Designing a minibinder against bacterial ribosomal protein uL10

A phenylalanine stands out from a loop at this site on the large ribosomal subunit protein uL10, among valines and a leucine, with many lysines and an arginine nearby. The starting design is a 67-residue minibinder with three helices. All structures and outcomes here are computed, not measured, so every statement about binding is a prediction from a model of the interface.

Target sequence: MPLTKEQKKKILENLKEKLDKQKALIFVDFTGLKVKDLSSLRKELKKAFGELKVAKKTLLSLSLKEKGLKIEKEKLKGEIAMIFGYQDVISPSKMVYQFSKTNPNIKILGGFLENQFKEAEDIIMLAQLPSREVLISRLVGNIASPISGFINALQYNLKGLMYLLTKIKT

Starting binder sequence: SLRRLVVDRLVEIIGYSDEPDERADEIIPPLAREYAREQGFSPEEERQVERDAEDITDEVFRELYRD

Predicted complex (target, then binder):
């Protein structure tokens, strides 16, 4: 059933508000995903200070354009959901990737991490990092306090983090 | 019928909820169980009614997402 002008405008305004607050934006194709499973993903994302929003490609594209976020429309294929991370870029990436491993109907299409476009592969690589606590624990166990400064620098510098992921290549 | 009961409720959920998938997942299963009990169905038949309600829900939402 097509949306009215008023409904489209309300959805657009809501999307624009979320785009102003987000630190991570991930696009997924959820074609064929059951309502029960989509509901489950939404609940898990809320625990990670994230949110899931379903909208038509036209409204997604318009909202992104109005916020200066450029993405090729060809990358947004299928039934699309936007996943917003409001606290950090790692937690929502991990959540979505873990969910996709048990739900083959979820496909990561790409996203914006700190308003920088990233391909699906980059997001998947980020999602495979050990948690902050695990990374600190492993490094402290082998090497002392300079490592915590290194971890903090990587957290503040997304480019450095993505570069490290490229060098690890596991 | 089960289908009419579920569809009528889903239309209401979709019209008034910001997150209709989550709301449907919360409301429809108990609705289906109540329907089965009112029909006098066995526990096995009740589980089948719940599965049928899930299928109807997925059909409605698939149509919603297509447009």

At the outset, the binder's Glu19, Asp21, Glu22 and Asp25, in and just before its second helix, form salt bridges with the target's Arg42, Lys43 and Lys46. Its third helix lays Thr57, Phe61 and Tyr65 against a largely hydrophobic patch that includes the target's Phe30, Val35 and Val54. Each trial makes substitutions in the best binder so far, the incumbent, and is compared with it.

What does L64F do in the third helix, where Leu64 only grazes the target's Lys56? It is predicted to boost binding greatly, and the variant becomes the incumbent. Phe64 rests against the target's Leu3 and Lys56 and makes a backbone hydrogen bond to Lys56, while the binder's Val11, Gly15 and Asp18 gain contacts with the target's Met1, Gln7 and Lys53. The broad ring probably reaches nonpolar surface that leucine cannot, including the lysine's hydrocarbon stem.

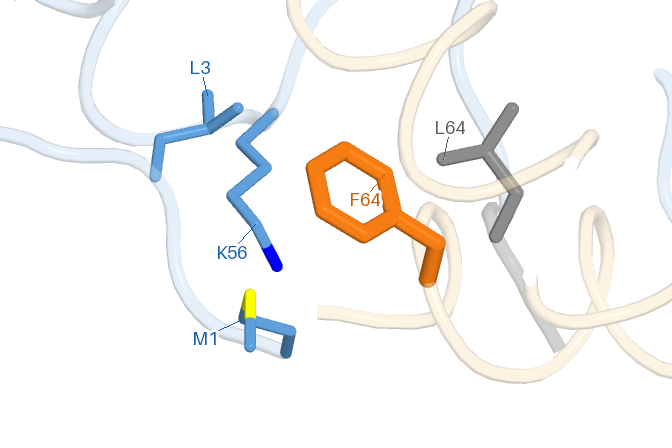
L64F beside the target's Met1, Leu3 and Lys56, with the old side chain gray, the new one orange and target residues blue. Only one of the repeated predictions is pictured each time, with dashes for its possible hydrogen bonds; the description keeps to bonds found in a majority of the models.

How does D8E + T57P fare, given that Asp8 in the first helix has no steady target contact and Thr57 in the third lies against the target's Val35? It ranks far lower and is dropped. Glu8 makes no steady contact either and Pro57 still meets Val35, but the binder shifts on the target. Proline inside a helix breaks the backbone hydrogen bonding, making it the likelier cause, though the pair is not separated.

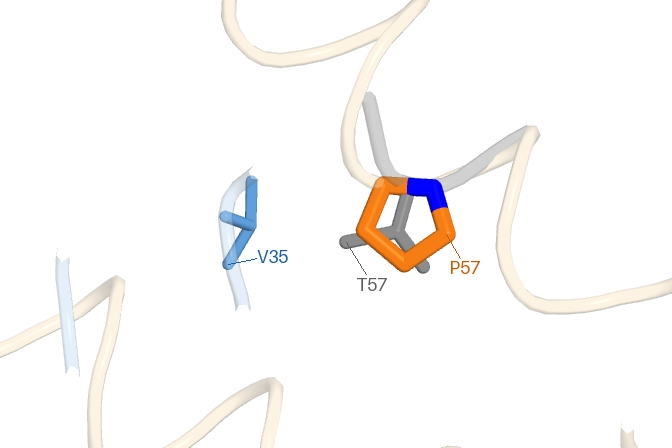
T57P and the target's Val35.

What comes of D21P, early in the second helix, where Asp21 touches the target's Leu38 and forms a salt bridge with Arg42? Predicted affinity decreases sharply, and the incumbent stays. Pro21 has no steady contact, and the binder's Glu19 also loses its bridge to Arg42. Removing an acid and stiffening the backbone may together unsettle this charged cluster.

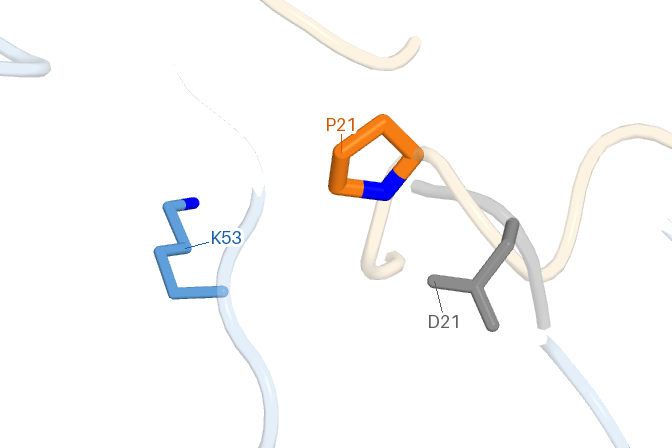
D21P with the target's Lys53, the old binder laid onto the new pose.

What about F64L + Y65F, when Phe64 rests on the target's Leu3 and Lys56, and Tyr65 on its Phe30, Val54, Ala55 and Glu79? The pair is computed to be strongly unfavorable and is set aside. Leu64 keeps only the backbone hydrogen bond to Lys56, while Phe65 holds most of the tyrosine's contacts, trading Ala55 for Leu38. Lost packing at 64 is a plausible cause, but the missing hydroxyl at 65 could contribute.

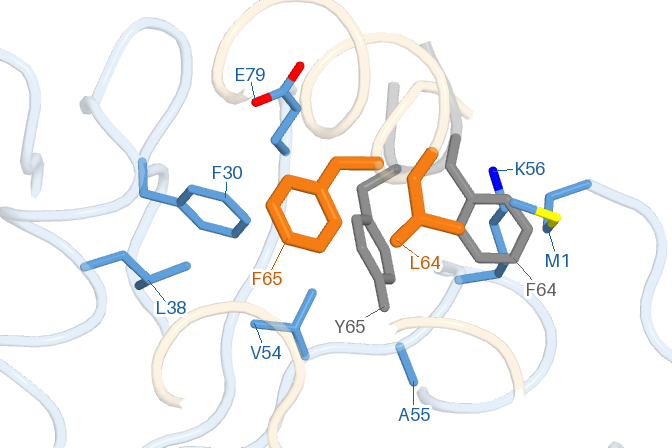
F64L + Y65F among the target's Phe30, Val54, Lys56 and Glu79.

Where does G15T + D67V lead, with Gly15 in the first helix hydrogen bonding through its backbone to the target's Gln7, and the terminal Asp67 brushing its Lys57? The variant ranks lower and is not kept. Thr15 touches the target's Met1 in place of the Gln7 bond, and Val67 only skims Lys56 and Lys57. A branched side chain may disturb the backbone shape that glycine allows, or the lost acid near the lysines may matter.

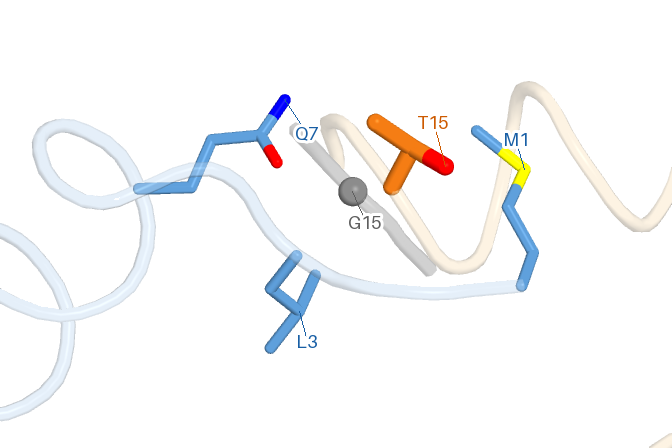
G15T near the target's Met1, Leu3 and Gln7.

What happens with Y16R + D21E, where Tyr16 in the first helix scarcely reaches the target's Gln7 and Asp21 engages its Leu38 and Arg42? The pair is predicted to diminish binding greatly and is discarded. The model cannot place the binder reliably, so there are no new contacts to interpret. Glutamate keeps the charge but lengthens the side chain, and arginine brings positive charge toward a lysine-rich surface; either could be responsible.

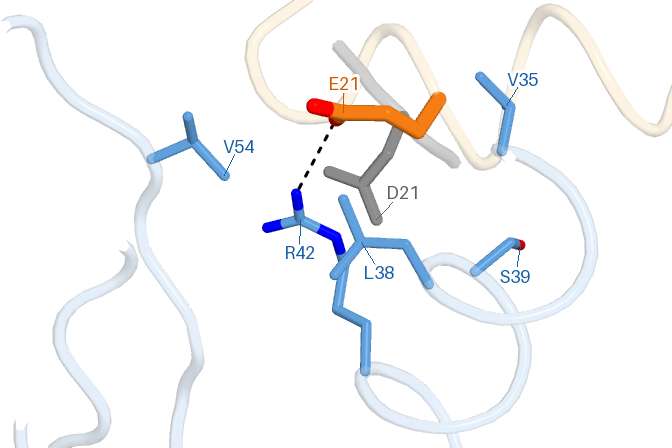
D21E with the target's Leu38, Ser39 and Arg42.

How does the third helix respond to F61L + Y65L, with Phe61 lying on the target's Val35 and Tyr65 spanning its Phe30, Val54, Ala55 and Glu79? Predicted affinity decreases steeply, leaving the incumbent in place. No dependable binding arrangement emerges. Leucines are hydrophobic too, but they may cover this patch less fully than two flat rings.

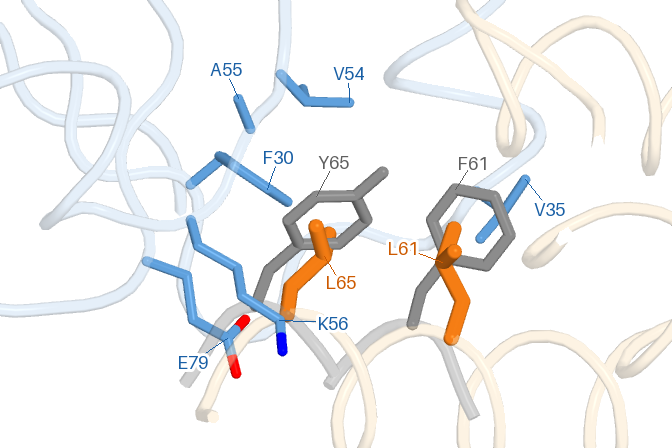
F61L + Y65L by the target's Phe30, Val35, Val54 and Glu79.

What does Y65N bring on its own, replacing the ring that meets the target's Phe30, Val54, Ala55 and Glu79? It ranks far lower and is rejected. Asn65 still touches Phe30 and Glu79 but misses Val54 and Ala55, and the binder's hydrogen bonds to the target's Gln7 and Lys53 disappear. A short polar side chain seems unable to fill the tyrosine's space.

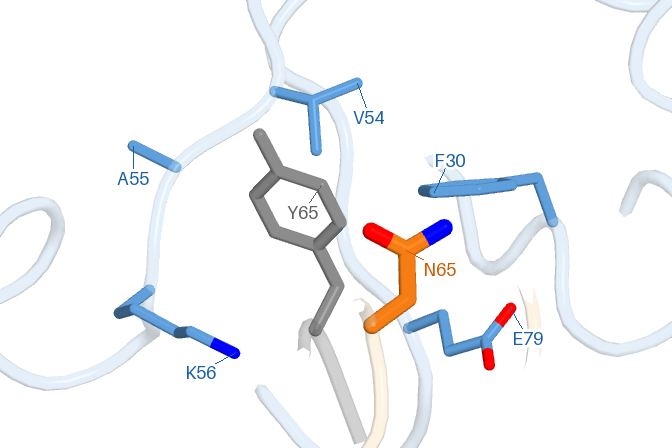
Y65N with the target's Phe30, Val54, Ala55 and Glu79.

And D25G + Y65R, where Asp25 in the second helix lies against the target's Lys36 and Ser39, and Tyr65 covers the patch around its Phe30? The combination is computed to be highly unfavorable and is not adopted. The binder's placement becomes uncertain. Glycine removes an acid and tends to loosen a helix, while arginine puts charge on a largely nonpolar patch, but this trial cannot divide the blame.

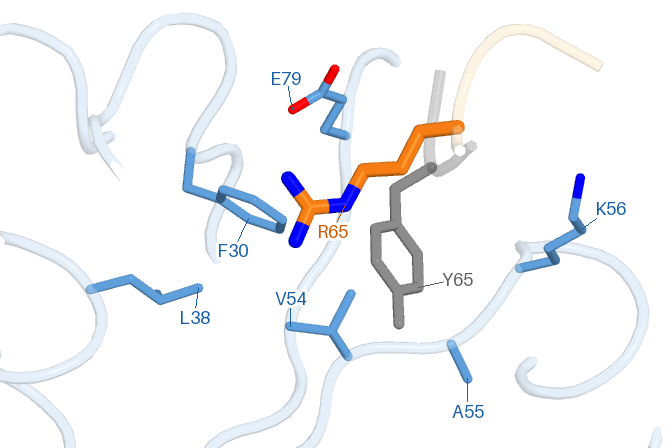
Y65R near the target's Phe30, Leu38, Val54 and Glu79.

What does Y65R do alone, again replacing the contacts of Tyr65 with the target's Phe30, Val54, Ala55 and Glu79? It is predicted to diminish binding greatly, so tyrosine stays. Like asparagine, arginine retains Phe30 and Glu79 but loses Val54 and Ala55, and no salt bridge to Glu79 appears. Length is apparently no replacement for the ring's shape, and this substitution needs no help from D25G to cause a large decline.

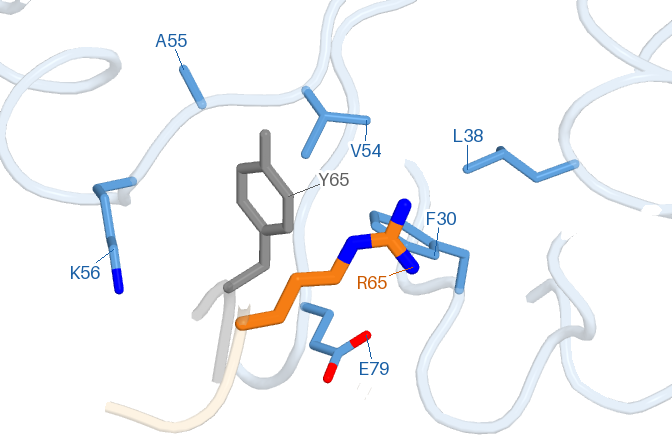
Y65R as a single substitution, with the target's Phe30, Val54, Ala55 and Glu79.

What follows from E19I + D67Y, when the loop residue Glu19 bridges to the target's Arg42 and Lys46, close to its like-charged Glu51, and Asp67 just reaches its Lys57? The variant ranks far lower and is abandoned. It finds no reliable position on the target. Losing the salt bridges probably outweighs any relief from repulsion by Glu51, although the change at 67 may share the cost.

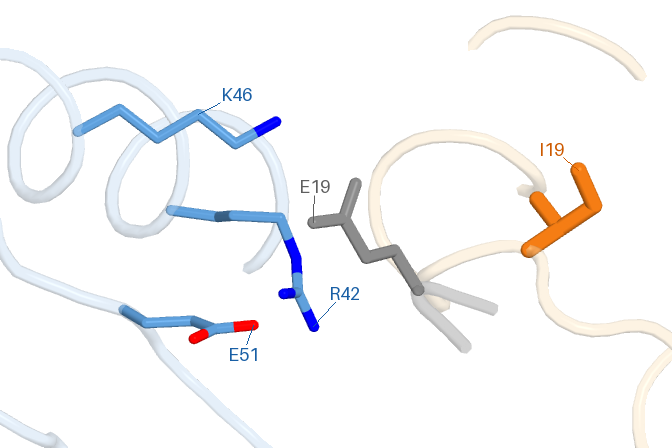
E19I with the target's Arg42, Lys46 and Glu51, the variant laid onto the earlier design's pose.

What is the effect of R62H in the third helix, where Arg62 leans on the target's Glu79? Predicted affinity increases, and this variant, carrying L64F and R62H, becomes the incumbent. His62 nestles against the target's loop from Phe30 through Leu33 and against Glu79, hydrogen bonding to both the Leu33 backbone and Glu79. Its compact ring, able to donate and accept hydrogen bonds, appears to fit this loop better than a long, flexible arginine.

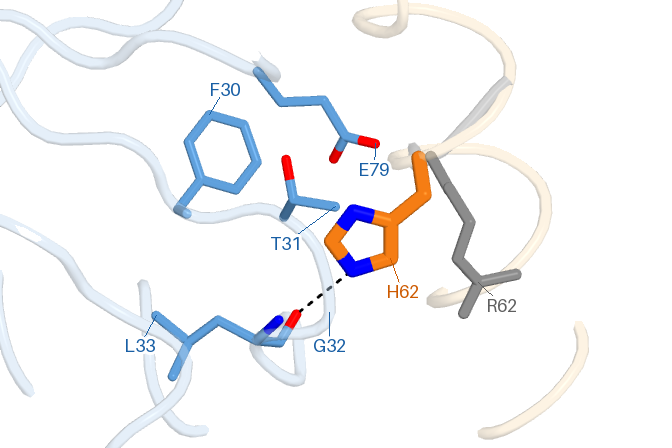
R62H with the target's Phe30, Thr31, Gly32, Leu33 and Glu79.

How does E19W + F61L compare, given that Glu19 pairs with the target's Arg42 and Lys46 and Phe61 sits on its Val35? The pair is computed to be unfavorable and is not carried forward. Leu61 keeps Val35, but the binder shifts, with Trp19 settling against the target's Ile11, Asn14, Leu15, Lys53 and Val54. That new packing may not repay the lost salt bridges, though the smaller side chain at 61 could also count.

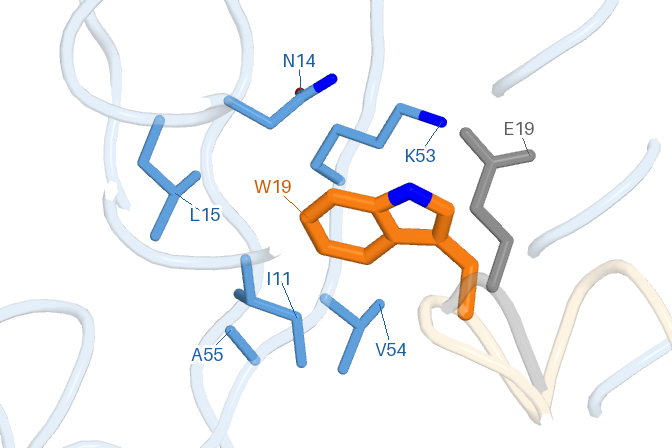
E19W with the target's Ile11, Asn14, Leu15, Lys53 and Val54, the old binder laid onto the new pose.

What does F64L do by itself, now that Phe64 contacts the target's Met1, Leu3 and Lys56? It ranks far lower, and phenylalanine is retained. Leu64 merely brushes Met1 and Lys56, losing Leu3 and the backbone hydrogen bond. The ring evidently matters even with His62 present, which suggests that F64L could account for much of the earlier decline with Y65F.

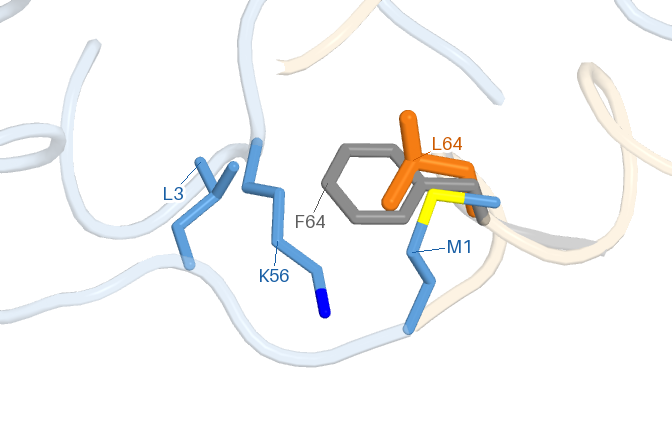
F64L beside the target's Met1, Leu3 and Lys56.

What about I27V + I28M in the second helix, where neither isoleucine has a steady target contact? The pair is predicted to boost binding, and both substitutions join the incumbent. Neither new residue makes steady contact, but the binder's Phe61 now reaches the target's Phe30 and Leu38 as well as Val35. Altered packing within the binder may reposition its third helix. The contacts do not settle the cause, however, and neither substitution can be credited alone.

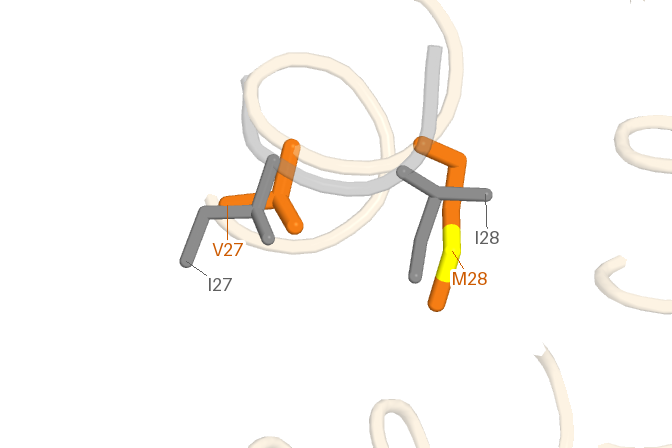
I27V + I28M, with no target residue close enough to be drawn.

What results from D21W + F64D, where Asp21 meets the target's Leu38 and Arg42, and Phe64 its Met1, Leu3 and Lys56? Predicted affinity decreases greatly, and the incumbent stands. Trp21 contacts the target's Phe30, Val35, Leu38 and Val54, while Asp64 forms a salt bridge with Lys56 and a hydrogen bond to the Met1 backbone. These gains probably fail to offset the lost ring at 64 and the lost bridges from binder position 21 to Arg42 and from Glu19 to Lys46.

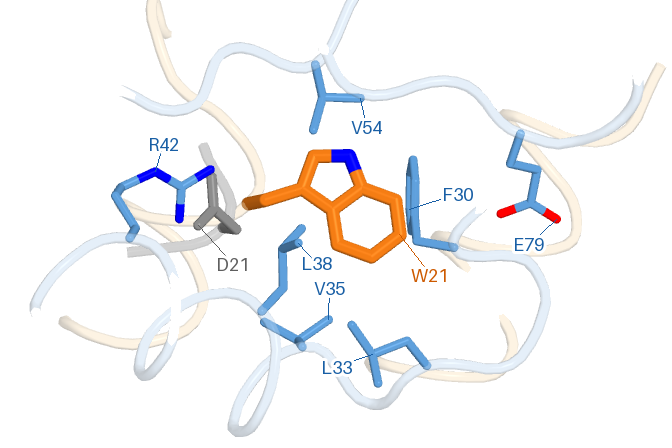
D21W among the target's Phe30, Val35, Leu38, Arg42 and Val54.

The best design overall carries I27V + I28M + R62H + L64F. It ranks far higher than the start, and its interface is predicted with confidence.

Final binder sequence: SLRRLVVDRLVEIIGYSDEPDERADEVMPPLAREYAREQGFSPEEERQVERDAEDITDEVFHEFYRD

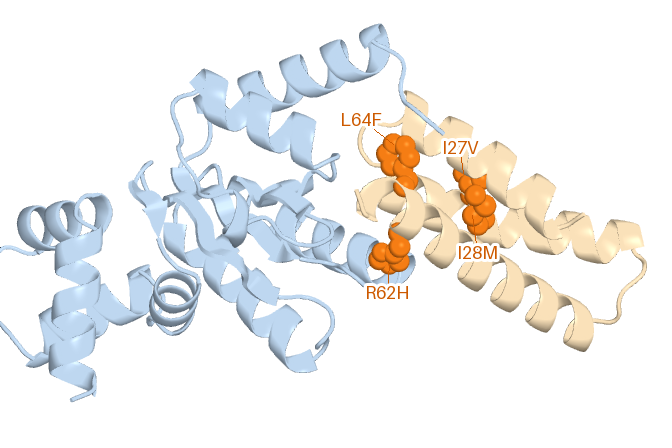
The final complex, with the target pale blue, the binder pale orange and side chains that differ from the start as orange spheres.

What does this target want from a binder? The predictions favor a cluster of rings on the third helix: Phe64 against the target's Met1, Leu3 and Lys56, Tyr65 across its Phe30, Val54, Ala55 and Glu79, and His62 hydrogen bonded to its Leu33 backbone and Glu79. Phe61 covers the target's Phe30, Val35 and Leu38, though it was never changed alone. The predictions also favor keeping the binder's acidic Glu19 and Asp21 facing the target's Arg42, with the evidence clearest at 21, and the pairing of Val27 and Met28 away from the interface. They argue against leucine at 64, asparagine or arginine at 65 and proline at 21, and more tentatively against proline within the third helix or trading those acids for hydrophobic bulk.